The target was an AraC-family transcriptional regulator from Actinomycetes.

Target sequence: MWRQETGITPHQWLLTARINHARELLEVTDLGIEQIAAQSGLGTSTNLRARFRDTLGTTPSAYRRTFQETTMAGPQTRQK

Starting minibinder sequence: SAEAEARIDAFLVQLTEEAFPELREAVRSGTPFDTFRGRFAERARPRLKAEAERQGMGPELQRPFLHVFDLMFSDARLRPRYEAAQ

Computed backbone of the complex, before any changes:
């Protein structure tokens, strides 16, 4: 029923929310990848990397670096 | 513990499944999205917190799961689909 109206399952919805939380942490904090995986509910850095590749086609580290470079006028010199 | 985290994950999925009939009714009745979200979260969020406490999680361990719950009902994915269904 939900899947027919929205195109996703409850499990996929939960996974998407976790990925979005990880993206926020990558963008606005200096937390390491292991901490981000734990804090976003993805468990391990291995699983976080797998979900990022499947969903966004990139790695968490590359995503953070690209975000920092494209927002040069924003937060300065944020590490990793 | 890993067992406690798995039970909270299952409880989050359960809450999402409980939301579906209520969401469908709200769409059919023309309920504004923010009204549906507020009422469901007001009822469901304390249940998630209580379940985490039953599993022995202190506030610092609860925070990620409560935040994920809030994100599941954020505007980014649910609102456009909800409003399009009306």
């Amino acid at each position: 029923m939900w899947r027919q109206e929205t195109g996703i399952t409850p499990h996929q919805w939960l996974l998407t929310a976790r990925i979005n939380h990880a993206r926020e942490l990558l963008e606005v904090t200096d937390l390491g990848i292991e901490q981000i995986a734990a804090q976003s509910g993805l468990g391990t850095s291995t699983n976080l990397r797998a979900r990022f590749r499947d969903t966004l086609g990139t790695t968490p580290s590359a995503y953070r670096r690209t975000f920092q470079e494209t927002t040069m006028a924003g937060p300065q010199t944020r590490q990793k | 513990s890993a067992e406690a985290e798995a039970r909270i994950d299952a409880f989050l999925v359960q809450l999402t499944e409980e939301a579906f009939p209520e969401l469908r009714e709200a769409v059919r009745s023309g309920t504004p999205f923010d009204t549906f979200r507020g009422r469901f979260a007001e009822r469901a969020r304390p249940r998630l917190k209580a379940e985490a406490e039953r599993q022995g999680m202190g506030p610092e361990l609860q925070r990620p799961f409560l935040h994920v719950f809030d994100l599941m009902f954020s505007d980014a994915r649910l609102r456009p689909r909800y409003e399009a269904a009306q």

The structures and effects on binding described here are a model's predictions, presumably sensible but never measured.

The first trial made R24M in the binder's helix 1. The starting design had no reliable placement on the target, so R24 had no known partners. The substitution was computed to be neutral. Trading a positive charge for a flexible hydrophobic chain left the placement uncertain, and the starting design remained the current lead.

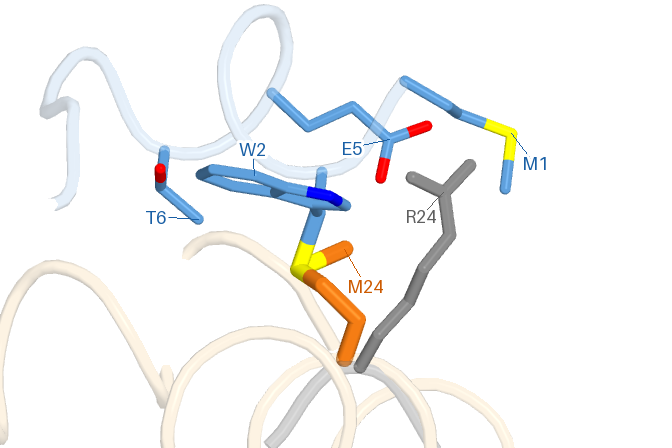
R24M in an overlay of the two designs near target M1, W2, E5 and T6, with the old side chain gray, the new one orange and target residues blue. In every panel, a dashed line is a polar contact in that particular model; a bond that most other predictions lack is treated as absent in the text.

Next came L71I in helix 3, where the leucine's contacts were likewise unknown. This was computed to be unfavorable and was dropped. No trustworthy complex emerged, though isoleucine branches close to the backbone and may have suited the helix less well.

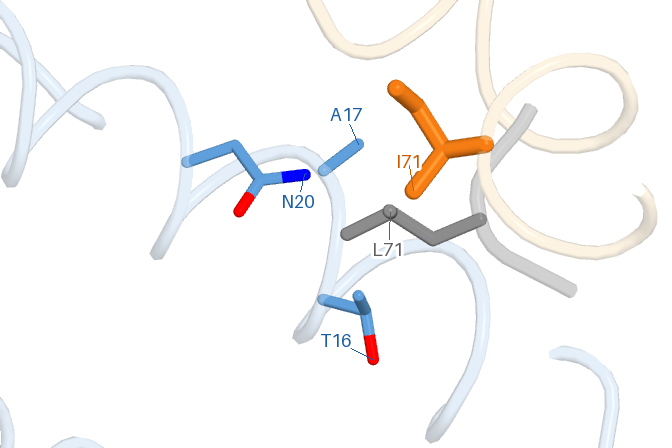
L71I in overlay, with target T16, A17 and N20.

Trial 3 paired F20Y in helix 1 with M72W in helix 3, neither position having assignable contacts. Together they were computed to be unfavorable. Both side chains grew, but without a dependable structure the loss could not be traced to either.

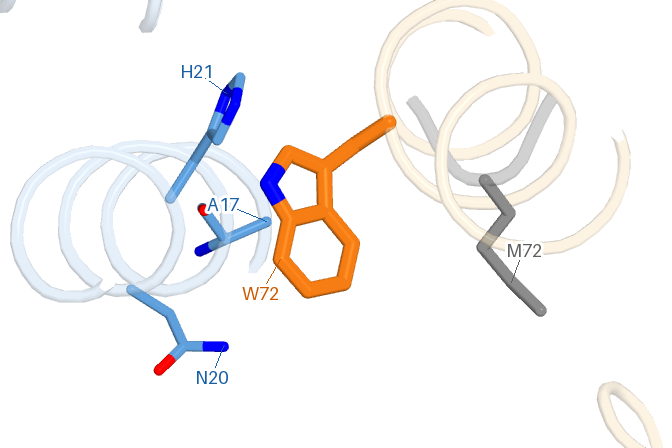
M72W in overlay, with target A17, N20 and H21.

F65Y and M72F followed, both at helix 3 residues with no established partners. The pair was computed to be unfavorable. The binder's position stayed unresolved, so the added hydroxyl and the new ring could not be judged separately.

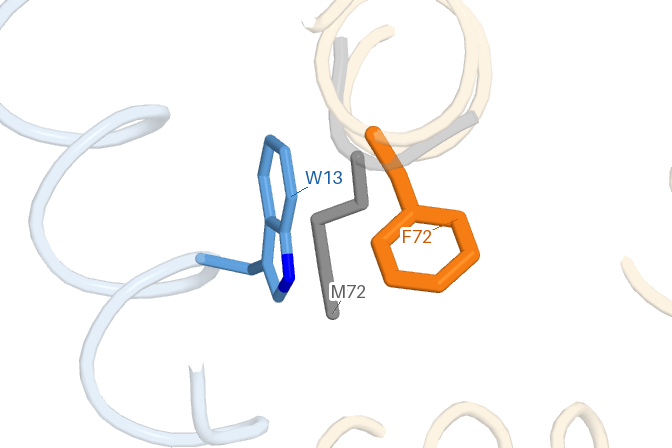
M72F in overlay, with target W13.

Trial 5 tested V68L in helix 3, at a valine whose contacts were undefined. Its effect was computed to be negligible. One extra carbon did not settle the binder onto the target, and the valine stayed.

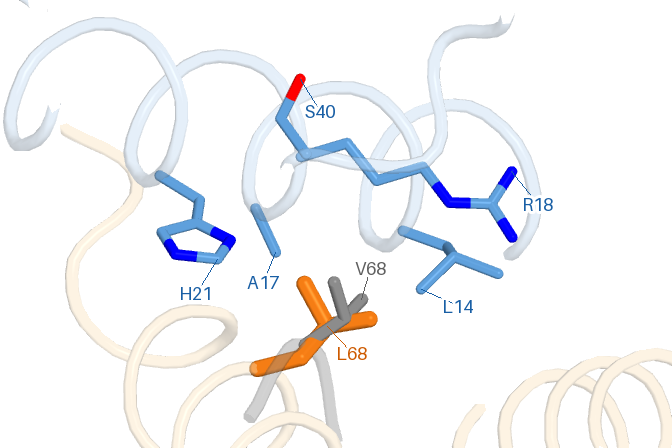
V68L with target L14, A17, R18, H21 and S40.

F20I and M72I put isoleucine at two positions that still lacked known partners. The result was computed to be unfavorable, again with no credible binding mode. Every variant replacing M72 had fallen behind, perhaps because its flexible chain fitted best, but each had carried a second substitution.

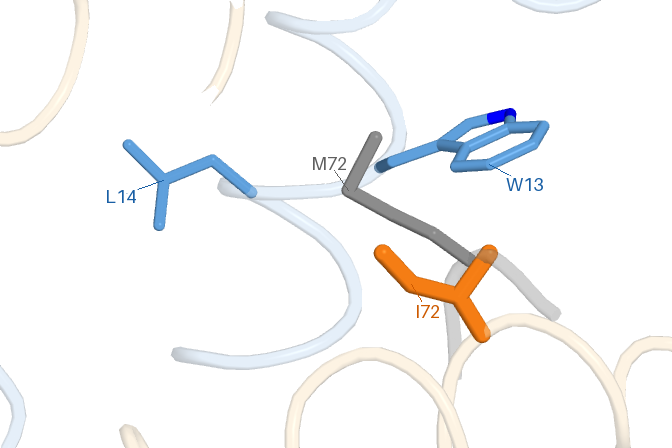
M72I in overlay, with target W13 and L14.

Trial 7 made P21R in helix 1, where no contacts could be assigned to the proline. This was computed to be favorable and became the current lead. The binder now had a well-defined placement, yet R21 made no consistent contact with the target. The benefit was probably indirect: proline cannot donate a backbone hydrogen bond, and replacing it may have let helix 1 present its other side chains better.

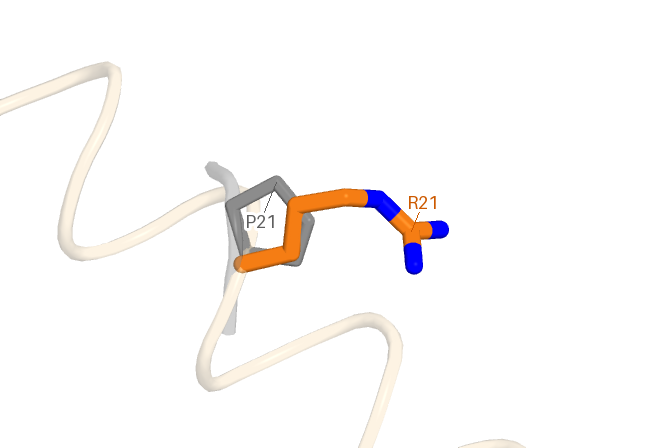
P21R, with no target residue close enough to be drawn.

V13I then altered a helix 1 valine that rested against target H11. The substitution was computed to be strongly unfavorable. The defined placement vanished, leaving no contacts to explain why. This particular lead may have been too precariously seated to absorb even an extra methylene.

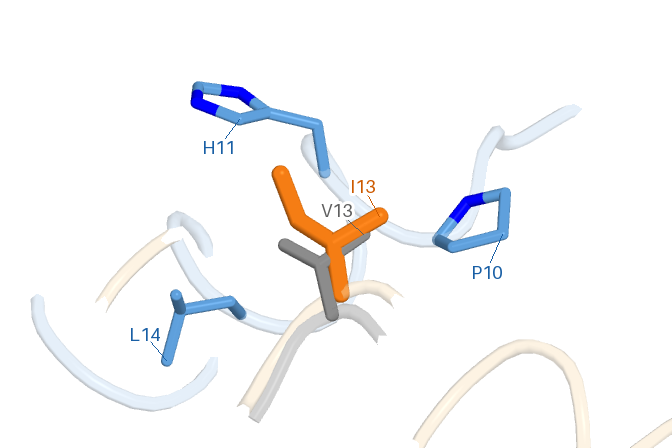
V13I in overlay, with target P10, H11 and L14.

Trial 9 combined V13T with R81P. V13 lay against target H11, while R81, in helix 4, touched target T6 and hydrogen bonded to it. The combination was computed to be highly unfavorable, and the complex became uncertain. A polar group at a packing position or a proline within a helix could each have been responsible.

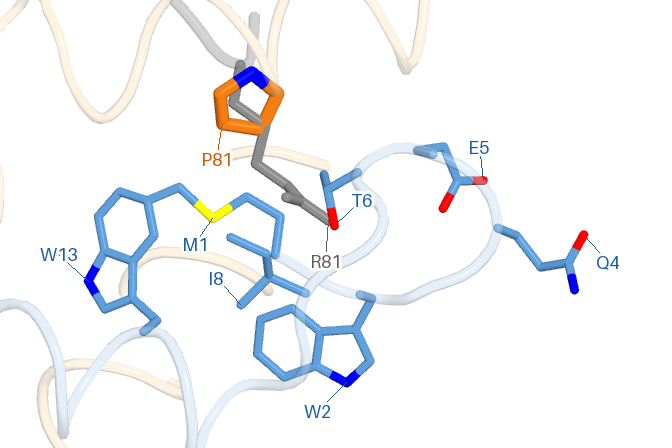
R81P with target M1, W2, Q4, E5, T6, I8 and W13.

E17R reversed the charge of a helix 1 residue that leaned on target P10. It was computed to be very unfavorable, with no reliable placement remaining. The glutamate had formed no salt bridge to the target, so the contacts offered little explanation, although arginine's bulk or charge may have been unsuitable.

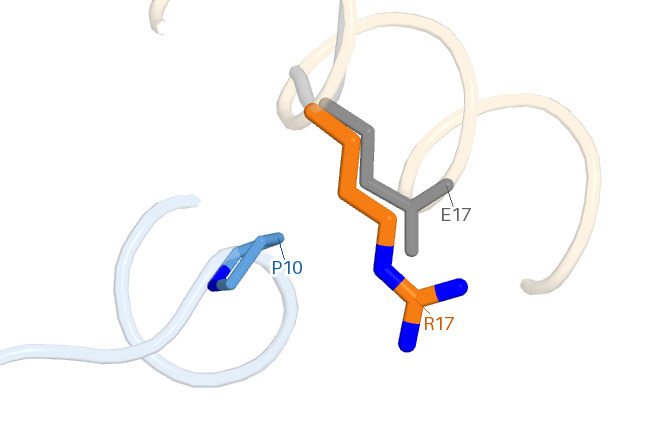
E17R in overlay, with target P10.

Trial 11 introduced P64R in helix 3, where the proline only grazed target Q39. On this lead, the change was computed to be strongly unfavorable and was discarded. The binder again lost its defined position, more than so faint a contact could account for.

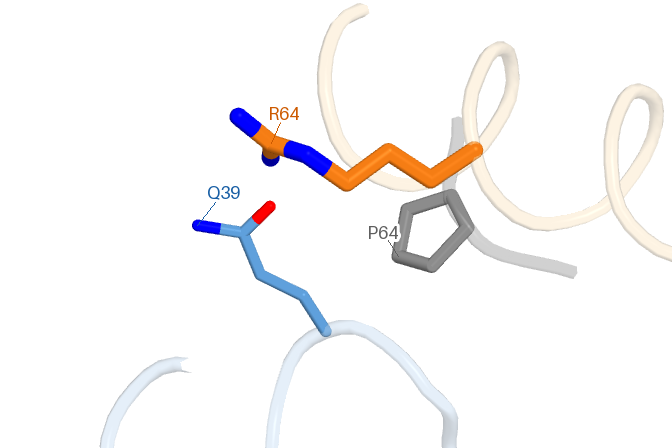
P64R in overlay, with target Q39.

F65Y and V68A were tried together in helix 3. F65 brushed target R18, and V68 sat against the same residue. The pair was computed to be about neutral and was not kept. Y65 still skimmed R18, while A68, presumably too short, had no lasting contact. Binder R77 lost its hydrogen bonds to target W13 and T16, and binder L78 left target W13, suggesting that these interactions were not essential.

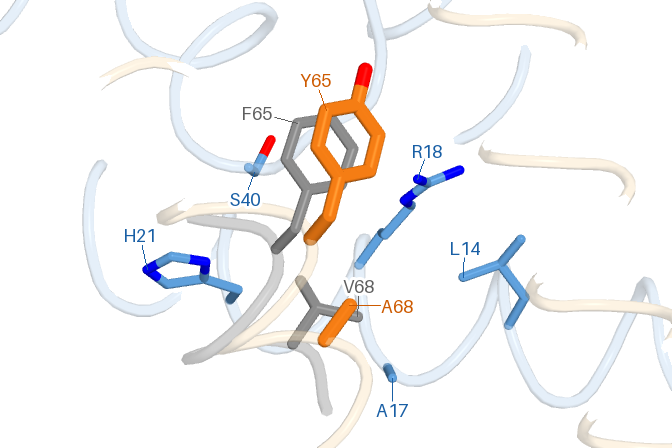
V68A and F65Y with target L14, A17, R18, H21 and S40.

Trial 13 made R24E and R81H. R24 packed against target E5 and formed a salt bridge with it, and R81 had its hydrogen bond to target T6. The net effect was computed to be neutral, so the current lead stood. The new glutamate barely reached target M1, and H81 lay against target W13. Binder F20 left target P10, and both R77 hydrogen bonds disappeared. The polar links to target E5 and T6 seemed dispensable, unless the new packing offset their loss.

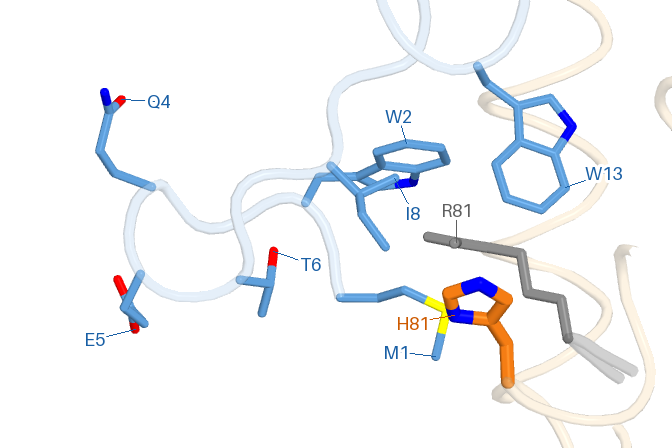
R81H with target M1, W2, Q4, E5, T6, I8 and W13.

R77M replaced a helix 4 arginine that lay against target W13 and hydrogen bonded to that residue's backbone and to target T16. The substitution was computed to be favorable and was carried forward. M77 gave up the hydrogen bonds but nestled against target W13, T16 and A17. Binder V13 gained contact with target P10 and binder V68 with target L14, while binder L12 and F20 lost L14 and P10, respectively. This largely nonpolar patch probably preferred methionine, which could cover it without burying a charge.

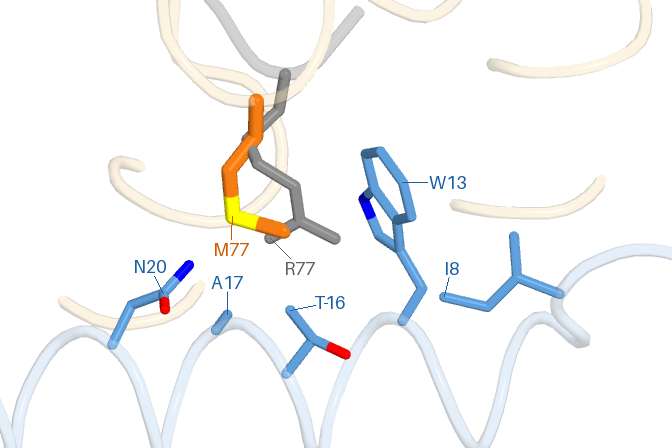
R77M with target I8, W13, T16, A17 and N20.

Trial 15 brought P64R and V68L together. P64 now had no persistent target contact, and V68 touched target L14 and R18. The pair was computed to be favorable, and both substitutions entered the current lead. R64 lay along target Q39 and hydrogen bonded to its backbone, while L68 reached target A17 as well as L14 and R18. Binder F20 regained target P10, though binder H67 lost a hydrogen bond to target H21. Leucine plausibly filled the surface better, with arginine securing its edge. Neither had helped alone on earlier leads, so the gain may have depended on the pairing or on the intervening substitutions.

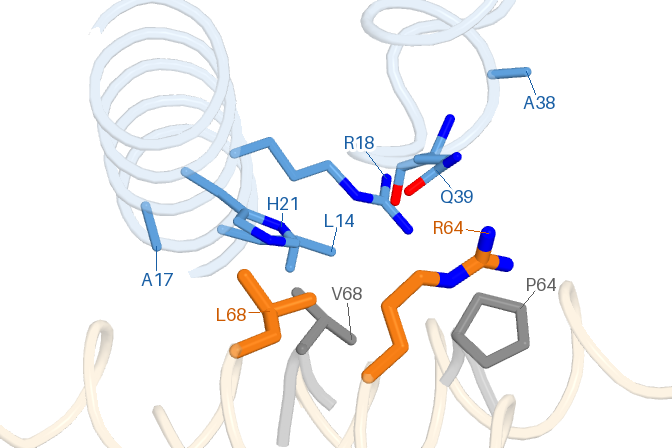
V68L and P64R with target L14, A17, R18, H21, A38 and Q39.

V13I was then revisited, with the valine still against target H11. This time it was computed to be neutral, and was not adopted. I13 touched target P10, H11 and L14, but the broader contact brought no predicted advantage. Compared with trial 8, the binder may have been seated securely enough to tolerate the larger residue.

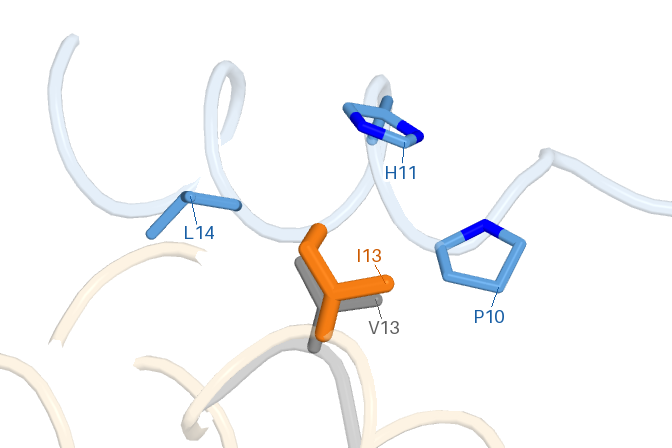
V13I with target P10, H11 and L14.

Trial 17 made H67Q in helix 3. The histidine packed against target H21 and E24 and hydrogen bonded to E24. The change was computed to be unfavorable and was set aside. Q67 held no stable target contact. Glutamine can also form hydrogen bonds, so the loss suggested that the shape and rigidity of the ring mattered.

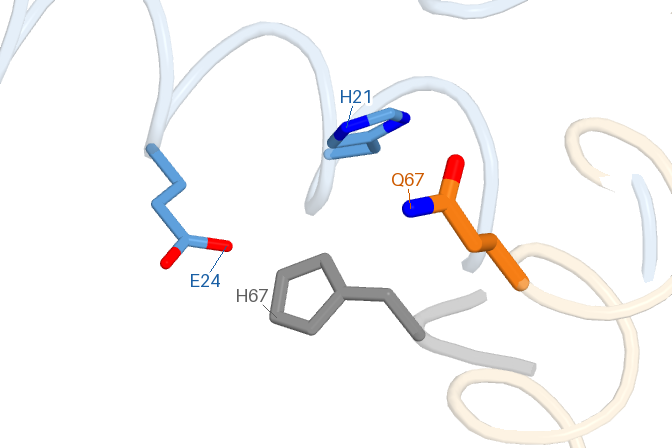
H67Q with target H21 and E24.

V13I was next combined with R81Q, at residues touching target H11 and W13, respectively. The outcome was computed to be essentially unchanged, and the current lead was retained. I13 again spanned target P10, H11 and L14, Q81 kept the contact with W13, and binder F20 slipped off P10. Position 81 apparently did not need a positive charge.

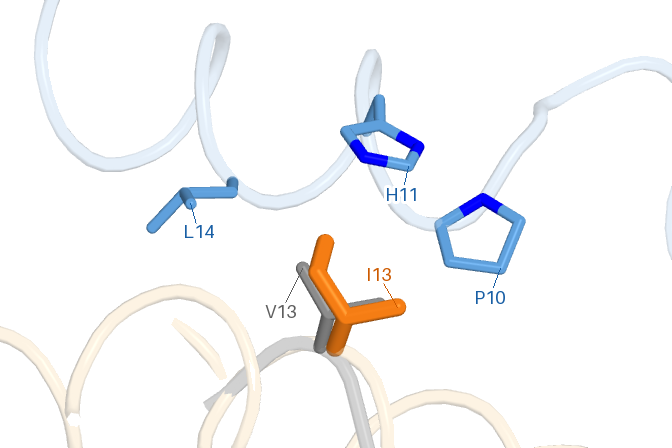
V13I with target P10, H11 and L14.

Trial 19 made D9N and F20N in helix 1. D9 lay against target L14 and formed a salt bridge with target R18, while F20 covered target P10 and W13. The pair was computed to be strongly unfavorable, and no dependable complex remained. Losing the charge pair, the aromatic packing or both was the likely cause.

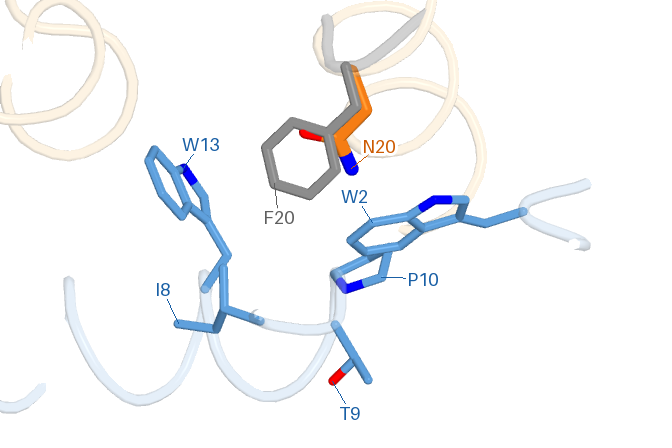
F20N in overlay, with target W2, I8, T9, P10 and W13.

The best design overall came from trial 15 and carried P21R, P64R, V68L and R77M. It was computed to be far more favorable than the start, with a confidently predicted interface.

Final sequence: SAEAEARIDAFLVQLTEEAFRELREAVRSGTPFDTFRGRFAERARPRLKAEAERQGMGPELQRRFLHLFDLMFSDAMLRPRYEAAQ

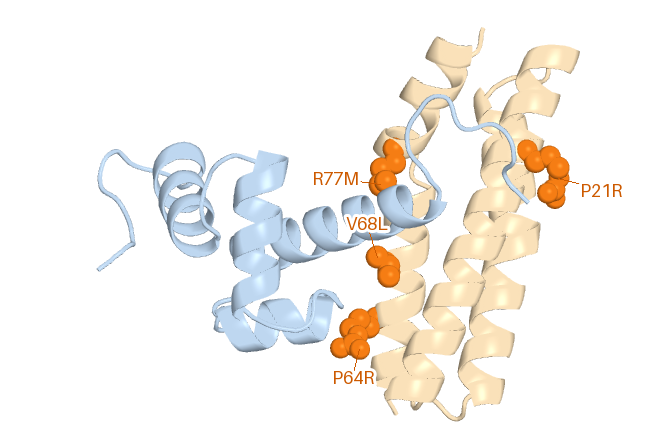
The final complex, with the target pale blue, the binder pale orange and side chains differing from the start as orange spheres.

The predictions favored mainly nonpolar coverage of the target's helical surface at P10, W13, L14 and A17. Binder T16, F20, M72, M77, L78 and R81 gathered around target W13, with M72 also hydrogen bonding to it through its own backbone. Methionine was preferred to arginine at binder position 77. Binder L68 covered target L14, A17 and R18, and binder L71 met target H21. In helix 1, V13 sufficed against target H11, and E17 was preferred to arginine beside target P10.

Around this patch, the favored design had an acidic D9 facing target R18, a histidine ring at 67 facing target H21 and E24, and R64 reaching the backbone of target Q39, although R64 helped only in a later lead and alongside L68. Binder position 81 tolerated histidine or glutamine within paired substitutions.

The predictions argued against proline at binder position 21, arginine at 17, glutamine at 67 and, on the unsettled starting design, isoleucine at 71. They also disfavored D9N with F20N, V13T with R81P, and every pair that replaced M72, without separating the members of those pairs. Extra contacts alone did not ensure better predicted binding, and a substitution's effect could change as the rest of the binder changed.